Engineer: A tryptophan on a strand, beside a helix, marks this site on a DUF1801 domain-containing protein from Chloroflexota.

The target sequence is: MGTPFDYAVARLINACAYVKTAHDLATKWRLDLTGGFTLDLYFNETLGKYSYTLIQGSERVMGWDNAAHHPGLANFPHHAHRPDGRIVPSRLGGDPKVDLDQVRQEIETFLSARKLPAE

The starting antibody Fv, heavy and light, is: VH: QVQLQQSGPRLVRPSQTLSLTCAISGDSLSKNLHFWSWIRQSPSRGLEWLGRTTVYLLSFNYYAVSVKSRITVNPDTSRNQFTLQLNSVTPEDTALYYCARIRLNRRSGRAFDYWGQGTLVTVSS VL: QSALTQPASVSGSPGQSITISCTGTSSDVGRGGLVSWYQQHPDKAPKVLLYDDSKRASGVSSRFSGSKSGNTASLTISGLQAEDQADYHCSSYTIGATYVFGGGTKLTVL

Predicted structure:
């Protein structure tokens, strides 16, 4: 039986042109994207904790999570990790059905602005 | 191992609904995140993708712009099959219709790795 | 009308190499598009040869190779054999999350 999170992931996979393959790893979803990027999607239904991470090689490029490590940011504890290493407020609210659509759009914007390497 | 078996009427009158079924063996419509598509082939247009469905955890459909106002793809998890309904057909819808699978793995990615045998549907008075 | 342009026919002799082109736009073949190639013998369903522009599907001979440059993808068949005589179709999974196909190319082995 799928969770609401799993439904949100499937919706992202269906809508996102950059997703090449998808892996349900039981504890998270791992999506291989165009240009050698990987998107890891984790959500704990019981605790309401999430981590969505865009990776290239072994490096985090950007991410969104709600770990309570950055008091003082707007919309605490929700925050984003930018490609330049900054930690900034995020607009995510903790509901994967809404949040993953926003994550998809931001990733598409990021990937569309870059010259993707030939693979 | 995986087999897609098609069935349905081969002659349809103009303005009626074309209805075809694709039965799946060797895979599950509901237990795996796979996408199930309908594709047609005609001499004038070649291969043309019509749409896809998935019901693994989420029932979601995505249709080609050219047919989106007339098409429905209906999954049936209890029978492990999915159907194509194309409304208001015209002779331009005469084609060889295929169902096909997208597995999204590192062996076939976004390609159609298994196809049904094909059903030639003629739309004529 | 096919969204992607392929030559209607190509021919070659056994042992030769041939290349089939598939040309589209930046939104379907170029940036972000994922090109696949299919072989179709008469009265048979298409069979996937290549995906993700250049990766071979399981069981496909290394005589089949693919490449992409700009808005043009190419399928190359080396060491041409009689059984390679078939129709060849390109497709792309486009940045709109939909599929487009070429018009198909009939390969004749002389």
């Amino acid at each position: 039986m799928g969770t609401p999170f799993d439904y949100a992931v499937a919706r992202l996979i269906n809508a996102c042109a950059y997703v090449k393959t998808a892996h349900d790893l039981a504890t998270k979803w791992r999506l291989d994207l165009t240009g050698g990027f990987t998107l890891d999607l984790y959500f704990n239904e019981t605790l309401g904790k999430y981590s969505y991470t865009l990776i290239q090689g072994s490096e985090r490029v950007m991410g969104w999570d709600n770990a309570a490590h950055h008091p003082g940011l707007a919309n605490f504890p929700h925050h984003a990790h930018r490609p330049d290493g900054r930690i900034v407020p995020s607009r995510l609210g903790g509901d994967p059905k809404v949040d993953l659509d926003q994550v998809r759009q931001e990733i598409e914007t990021f990937l569309s602005a870059r010259k993707l390497p030939a693979e | 191992q995986v087999q897609l078996q098609q069935s349905g009427p081969r002659l349809v009158r103009p303005s009626q609904t074309l209805s075809l079924t694709c039965a799946i063996s060797g895979d599950s419509l509901s237990k795996n995140l796979h996408f199930w598509s309908w594709i047609r082939q005609s001499p004038s247009r070649g291969l043309e993708w019509l749409g896809r469905t998935t019901v693994y955890l989420l029932s979601f459909n995505y249709y080609a712009v050219s047919v989106k106002s007339r098409i429905t793809v209906n999954p049936d998890t209890s029978r492990n099959q999915f159907t194509l309904q194309l409304n208001s057909v015209t002779p331009e819808d005469t084609a060889l219709y295929y169902c096909a699978r997208i597995r999204l793995n590192r062996r076939s990615g976004r390609a159609f790795d298994y196809w049904g045998q094909g059903t030639l549907v003629t739309v004529s008075s | 009308q096919s969204a992607l342009t392929q030559p209607a026919s190509v021919s070659g002799s056994p042992g030769q190499s041939i290349t089939i082109s598939c040309t589209g736009t930046s939104s379907d073949v170029g940036r972000g598009g994922l090109v696949s190639w299919y072989q179709q013998h008469p009265d048979k369903a298409p069979k996937v040869l290549l995906y993700d522009d250049s990766k071979r599907a399981s069981g496909v001979s290394s005589r089949f190779s693919g490449s992409k440059s700009g808005n043009t993808a190419s399928l190359t068949i080396s060491g041409l054999q009689a059984e390679d005589q078939a129709d060849y179709h390109c497709s792309s999974y486009t940045i709109g999350a939909t599929y487009v196909f070429g018009g198909g190319t009939k390969l004749t082995v002389l």

Analyst: Every structure and binding outcome here comes from a prediction model, and none is measured. Numbering runs sequentially along each chain, without an antibody scheme.

Engineer: What does heavy Y56L do in CDR-H2?

Analyst: It is predicted to be strongly deleterious. The tyrosine only grazes target A10, D24 and W29, yet with leucine the antibody has no reliable placement. Such light contacts don't explain so large a loss. The starting sequence remains the working design.

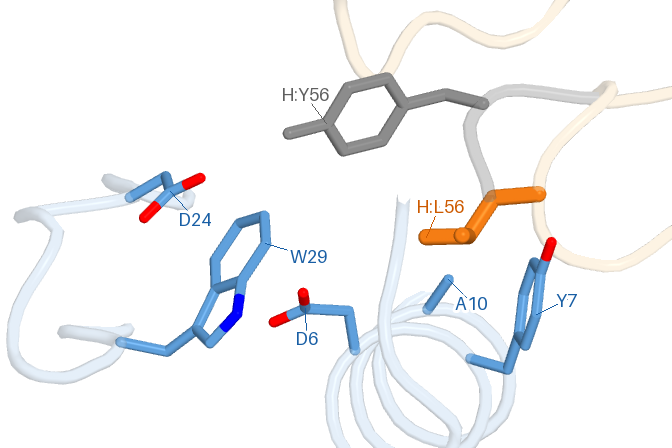
Heavy Y56L near target Y7, A10 and W29, with the old side chain gray, the new one orange and target residues blue. Dashes in these pictures mark polar contacts in a single prediction; the text goes by what most predictions agree on, which may be fewer bonds.

Engineer: How about heavy L57N in CDR-H2 with heavy R110Y in CDR-H3?

Analyst: That variant ranks far lower and is dropped. Heavy L57 rests against target G2, D6 and Y7, while heavy R110 hydrogen-bonds to the backbone of target I13 and V19. Asparagine is less hydrophobic, and tyrosine lacks arginine's spread of hydrogen-bond donors. Either could be responsible, and the new pose is too uncertain to read.

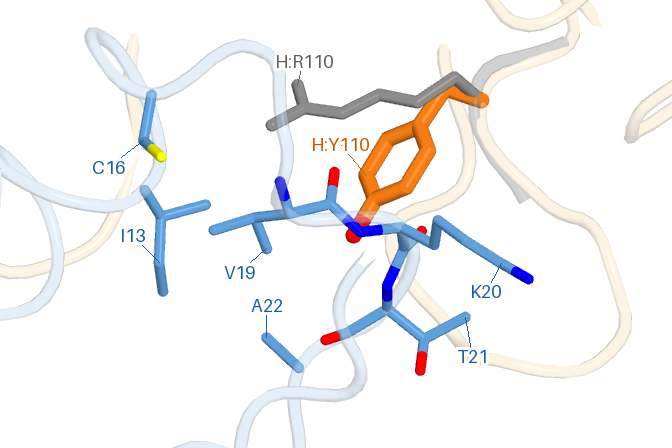
Heavy R110Y beside target I13, C16 and V19.

Engineer: And heavy R106K, in CDR-H3?

Analyst: The predicted effect is negative, so arginine stays. It lies against target H23 and forms a salt bridge with target D32. Lysine keeps the charge but yields no dependable pose, suggesting that arginine's reach or flat guanidinium group matters too.

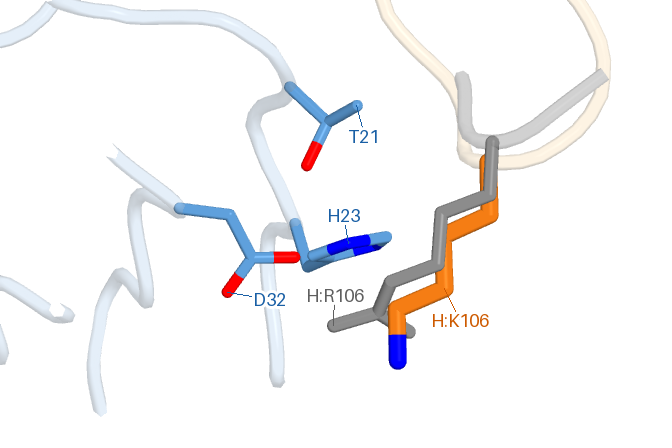
Heavy R106K with target T21, H23 and D32.

Engineer: What about heavy L57V together with light L34S in CDR-L1?

Analyst: The pair is predicted to be highly deleterious and is set aside. Heavy L57 covers target G2, D6 and Y7, and light L34 leans on target K20. Both replacements are shorter and may fall short of those surfaces, but without a trustworthy pose or separate variants, neither can be singled out.

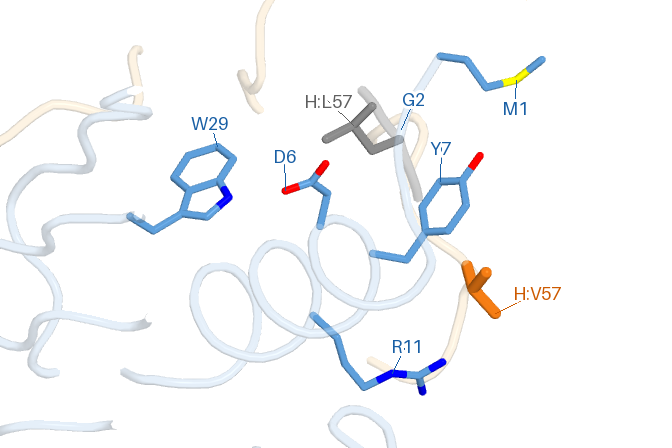
Heavy L57V near target G2, D6 and Y7.

Engineer: How does heavy N32I fare in CDR-H1?

Analyst: It ranks far higher and becomes the working design. The asparagine has no consistent partner, whereas isoleucine nestles against target D6, A10 and the tryptophan, W29. It probably supplies a hydrophobic cover where helix meets strand. CDR-H2 contacts shift too: heavy Y56 gains target Y7, heavy L58 loses it, and heavy L57 moves from target G2 and D6 to A10 and R11.

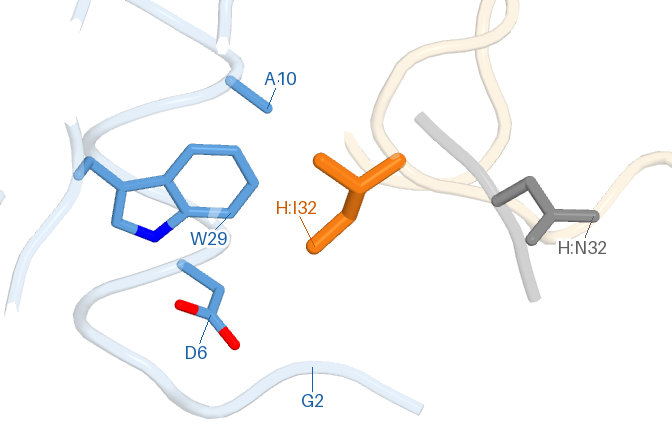
Heavy N32I with target D6, A10 and W29.

Engineer: On that background, what do heavy L33S in CDR-H1 and heavy R52Y in CDR-H2 do?

Analyst: Their predicted effect is strongly negative, and neither is kept. Heavy L33 sits against target A22 and W29, and heavy R52 hydrogen-bonds to both backbone and side chain of target N14. The variant can't be placed with confidence. Lost hydrophobic cover, lost hydrogen bonds or both may account for it.

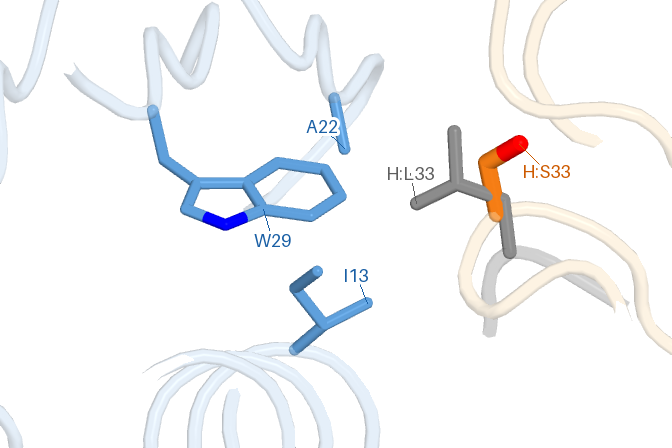
Heavy L33S beside target I13, A22 and W29.

Engineer: What happens with heavy R106L?

Analyst: It ranks lower, leaving the working design unchanged. Here arginine touches and hydrogen-bonds to target H23, while leucine finds no lasting contact. Light D52 also stops packing against target K20. Since lysine ranks lower too, neither charge nor aliphatic bulk alone seems to replace arginine.

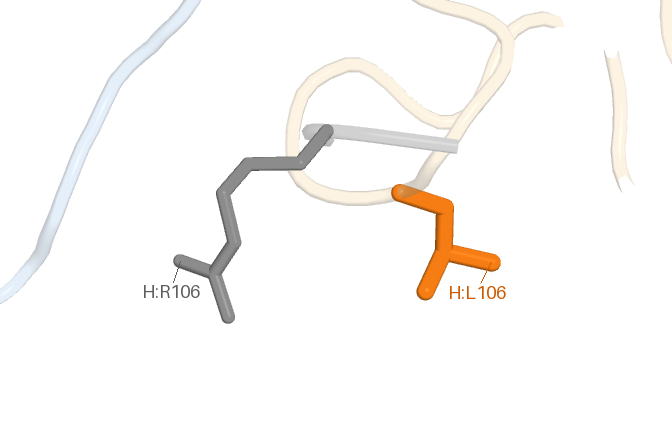
Heavy R106L, with no target residue near enough to be drawn.

Engineer: And light R31T in CDR-L1 with light Y93M in CDR-L3?

Analyst: Together they are predicted to be neutral and aren't carried forward. Light R31 hydrogen-bonds to the backbone of target S112; threonine instead meets target Y18 through packing and a backbone hydrogen bond. Methionine keeps the tyrosine's contact with target A17 but loses its hydrogen bond to the target C16 backbone. Elsewhere, the salt bridge from light D52 to target K20 goes, as does heavy L33's contact with target W29, while the light chain gains packing on target T34 and E119. These trades plausibly cancel.

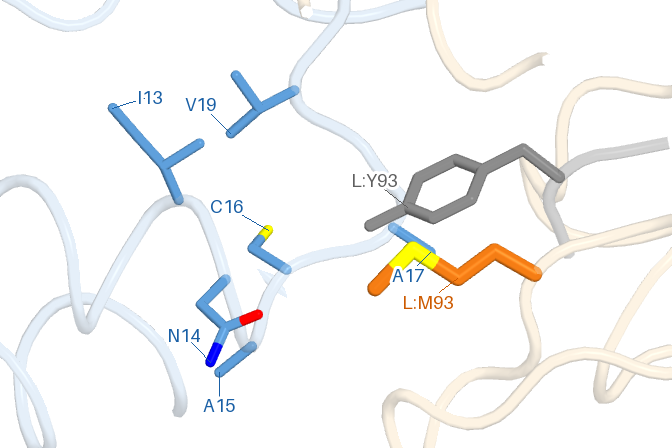
Light Y93M near target C16 and A17.

Engineer: What of heavy L104A in CDR-H3 plus light G32F in CDR-L1?

Analyst: The variant ranks much lower and is discarded. Heavy L104 lies across target I13, K20 and T21, and light G32 just brushes target T34 and L116. No clear pose emerges. Alanine may leave a gap, or phenylalanine may crowd a place suited to glycine.

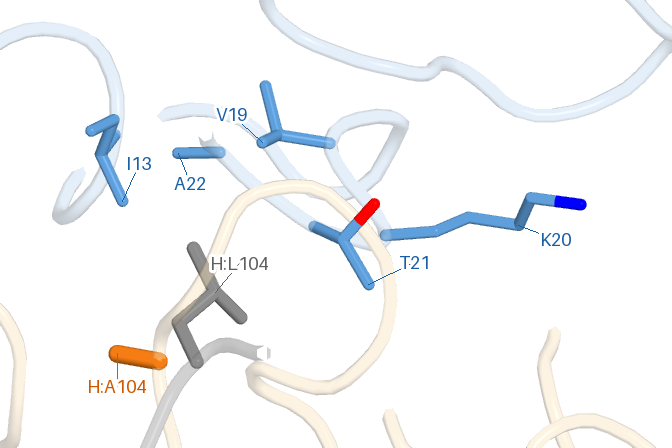
Heavy L104A with target I13, K20 and T21.

Engineer: What of heavy T54N in CDR-H2 plus heavy N105T in CDR-H3?

Analyst: The pair is predicted to be beneficial, and both join the working design. Heavy T54 has no steady partner, and asparagine there only skims target A10. Heavy position 105 grazes target T21 before and after. The gains lie nearby: heavy Y56 now presses on target D6 and A10, and heavy L58 regains target Y7. That suggests an indirect effect on loop shape, which can't be credited to either change alone.

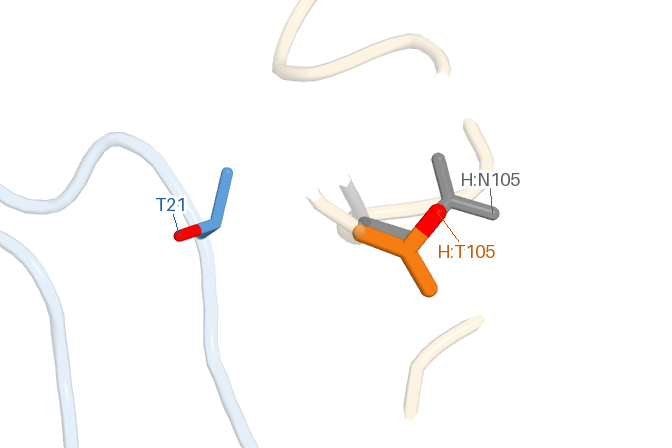
Heavy N105T beside target T21.

Engineer: How does heavy L104F compare?

Analyst: The predicted effect is sharply negative, so leucine remains. It fits against target K20 and T21 while its backbone hydrogen-bonds to that of target A22. Phenylalanine gives no credible pose. Its ring may be too bulky to allow that backbone pairing. A need for intermediate size would also fit the alanine variant, though that one carries another change.

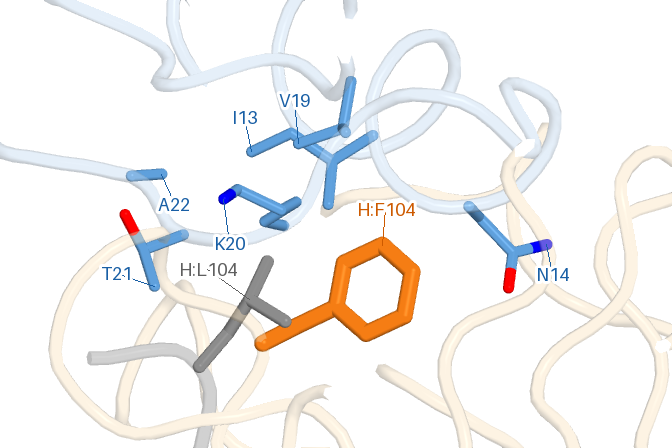
Heavy L104F near target K20, T21 and A22.

Engineer: And heavy I32W with light A97Y in CDR-L3?

Analyst: They rank far lower and aren't adopted. Heavy I32 occupies the patch of target D6, A10 and W29, and light A97 sits against target A15. Large aromatics could overfill either spot, but the modelled complex is too uncertain to say which.

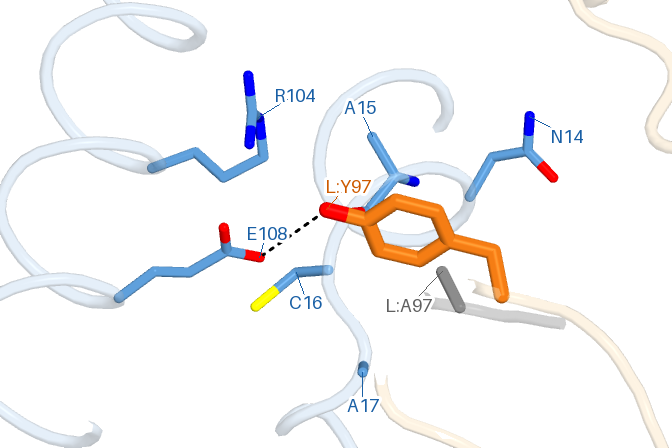
Light A97Y with target N14, A15 and C16.

Engineer: What does heavy F35Q do in CDR-H1?

Analyst: It is predicted to be deleterious, so phenylalanine stays. The ring covers target I13 and N14, whereas glutamine offers a hydrogen bond to N14. Heavy L58 also loses target Y7, and heavy L104 loses target T21. The polar bond apparently doesn't repay the lost nonpolar surface.

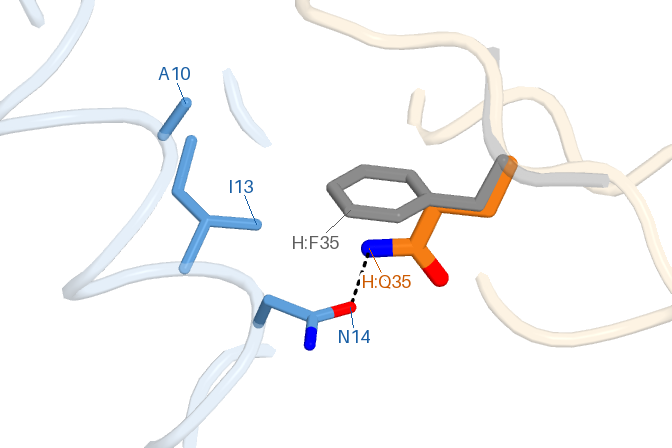
Heavy F35Q beside target A10, I13 and N14.

Engineer: And heavy F35I?

Analyst: It ranks about level, and the working design stands. Isoleucine leaves target I13 and scarcely reaches N14, but heavy L104 picks up target I13 and heavy I32 gains target V9. Heavy F60 loses its hold on target R11 and N14, and light A97 on target A15. Set beside glutamine, this suggests hydrophobicity matters more here than the ring itself.

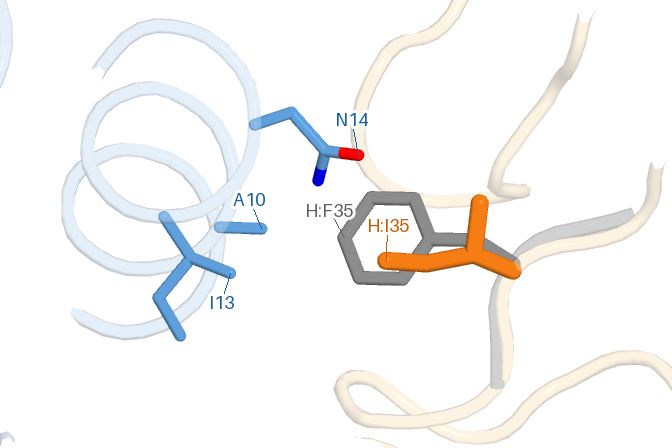
Heavy F35I beside target A10, I13 and N14.

Engineer: Which design ranks highest overall?

Analyst: The one carrying heavy N32I, T54N and N105T. It ranks far above the start, with a confidently predicted interface.

Its sequence is: VH: QVQLQQSGPRLVRPSQTLSLTCAISGDSLSKILHFWSWIRQSPSRGLEWLGRTNVYLLSFNYYAVSVKSRITVNPDTSRNQFTLQLNSVTPEDTALYYCARIRLTRRSGRAFDYWGQGTLVTVSS VL: QSALTQPASVSGSPGQSITISCTGTSSDVGRGGLVSWYQQHPDKAPKVLLYDDSKRASGVSSRFSGSKSGNTASLTISGLQAEDQADYHCSSYTIGATYVFGGGTKLTVL

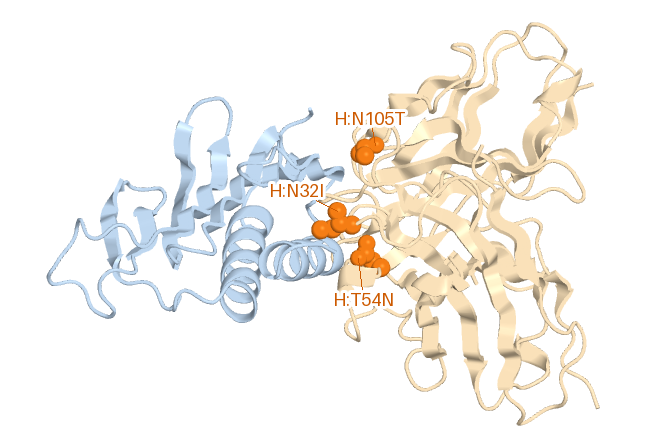
The final complex, with the target pale blue, the binder pale orange and heavy N32I, T54N and N105T as orange spheres.

Engineer: So what does this target want from a binder?

Analyst: The predictions favor hydrophobic cover around target A10 and W29, most clearly from heavy I32, with heavy L33 and L57 alongside. They prefer tyrosine at heavy 56 and a nonpolar residue at heavy 35 along the helix, and heavy N54 and T105 as a pair. On the strands, they favor leucine at heavy 104, its backbone paired with target A22, and arginine at heavy 106, facing target H23 and D32.

Heavy R52 and R110 supply modelled hydrogen bonds around target N14 and the following loop, and light L34 meets target K20, though these are only changed in pairs. Light 31 and 93 look more tolerant. The predictions argue against trading hydrophobic contacts for polar side chains, and against large aromatics at heavy 104 and possibly at heavy 32, light 32 and light 97.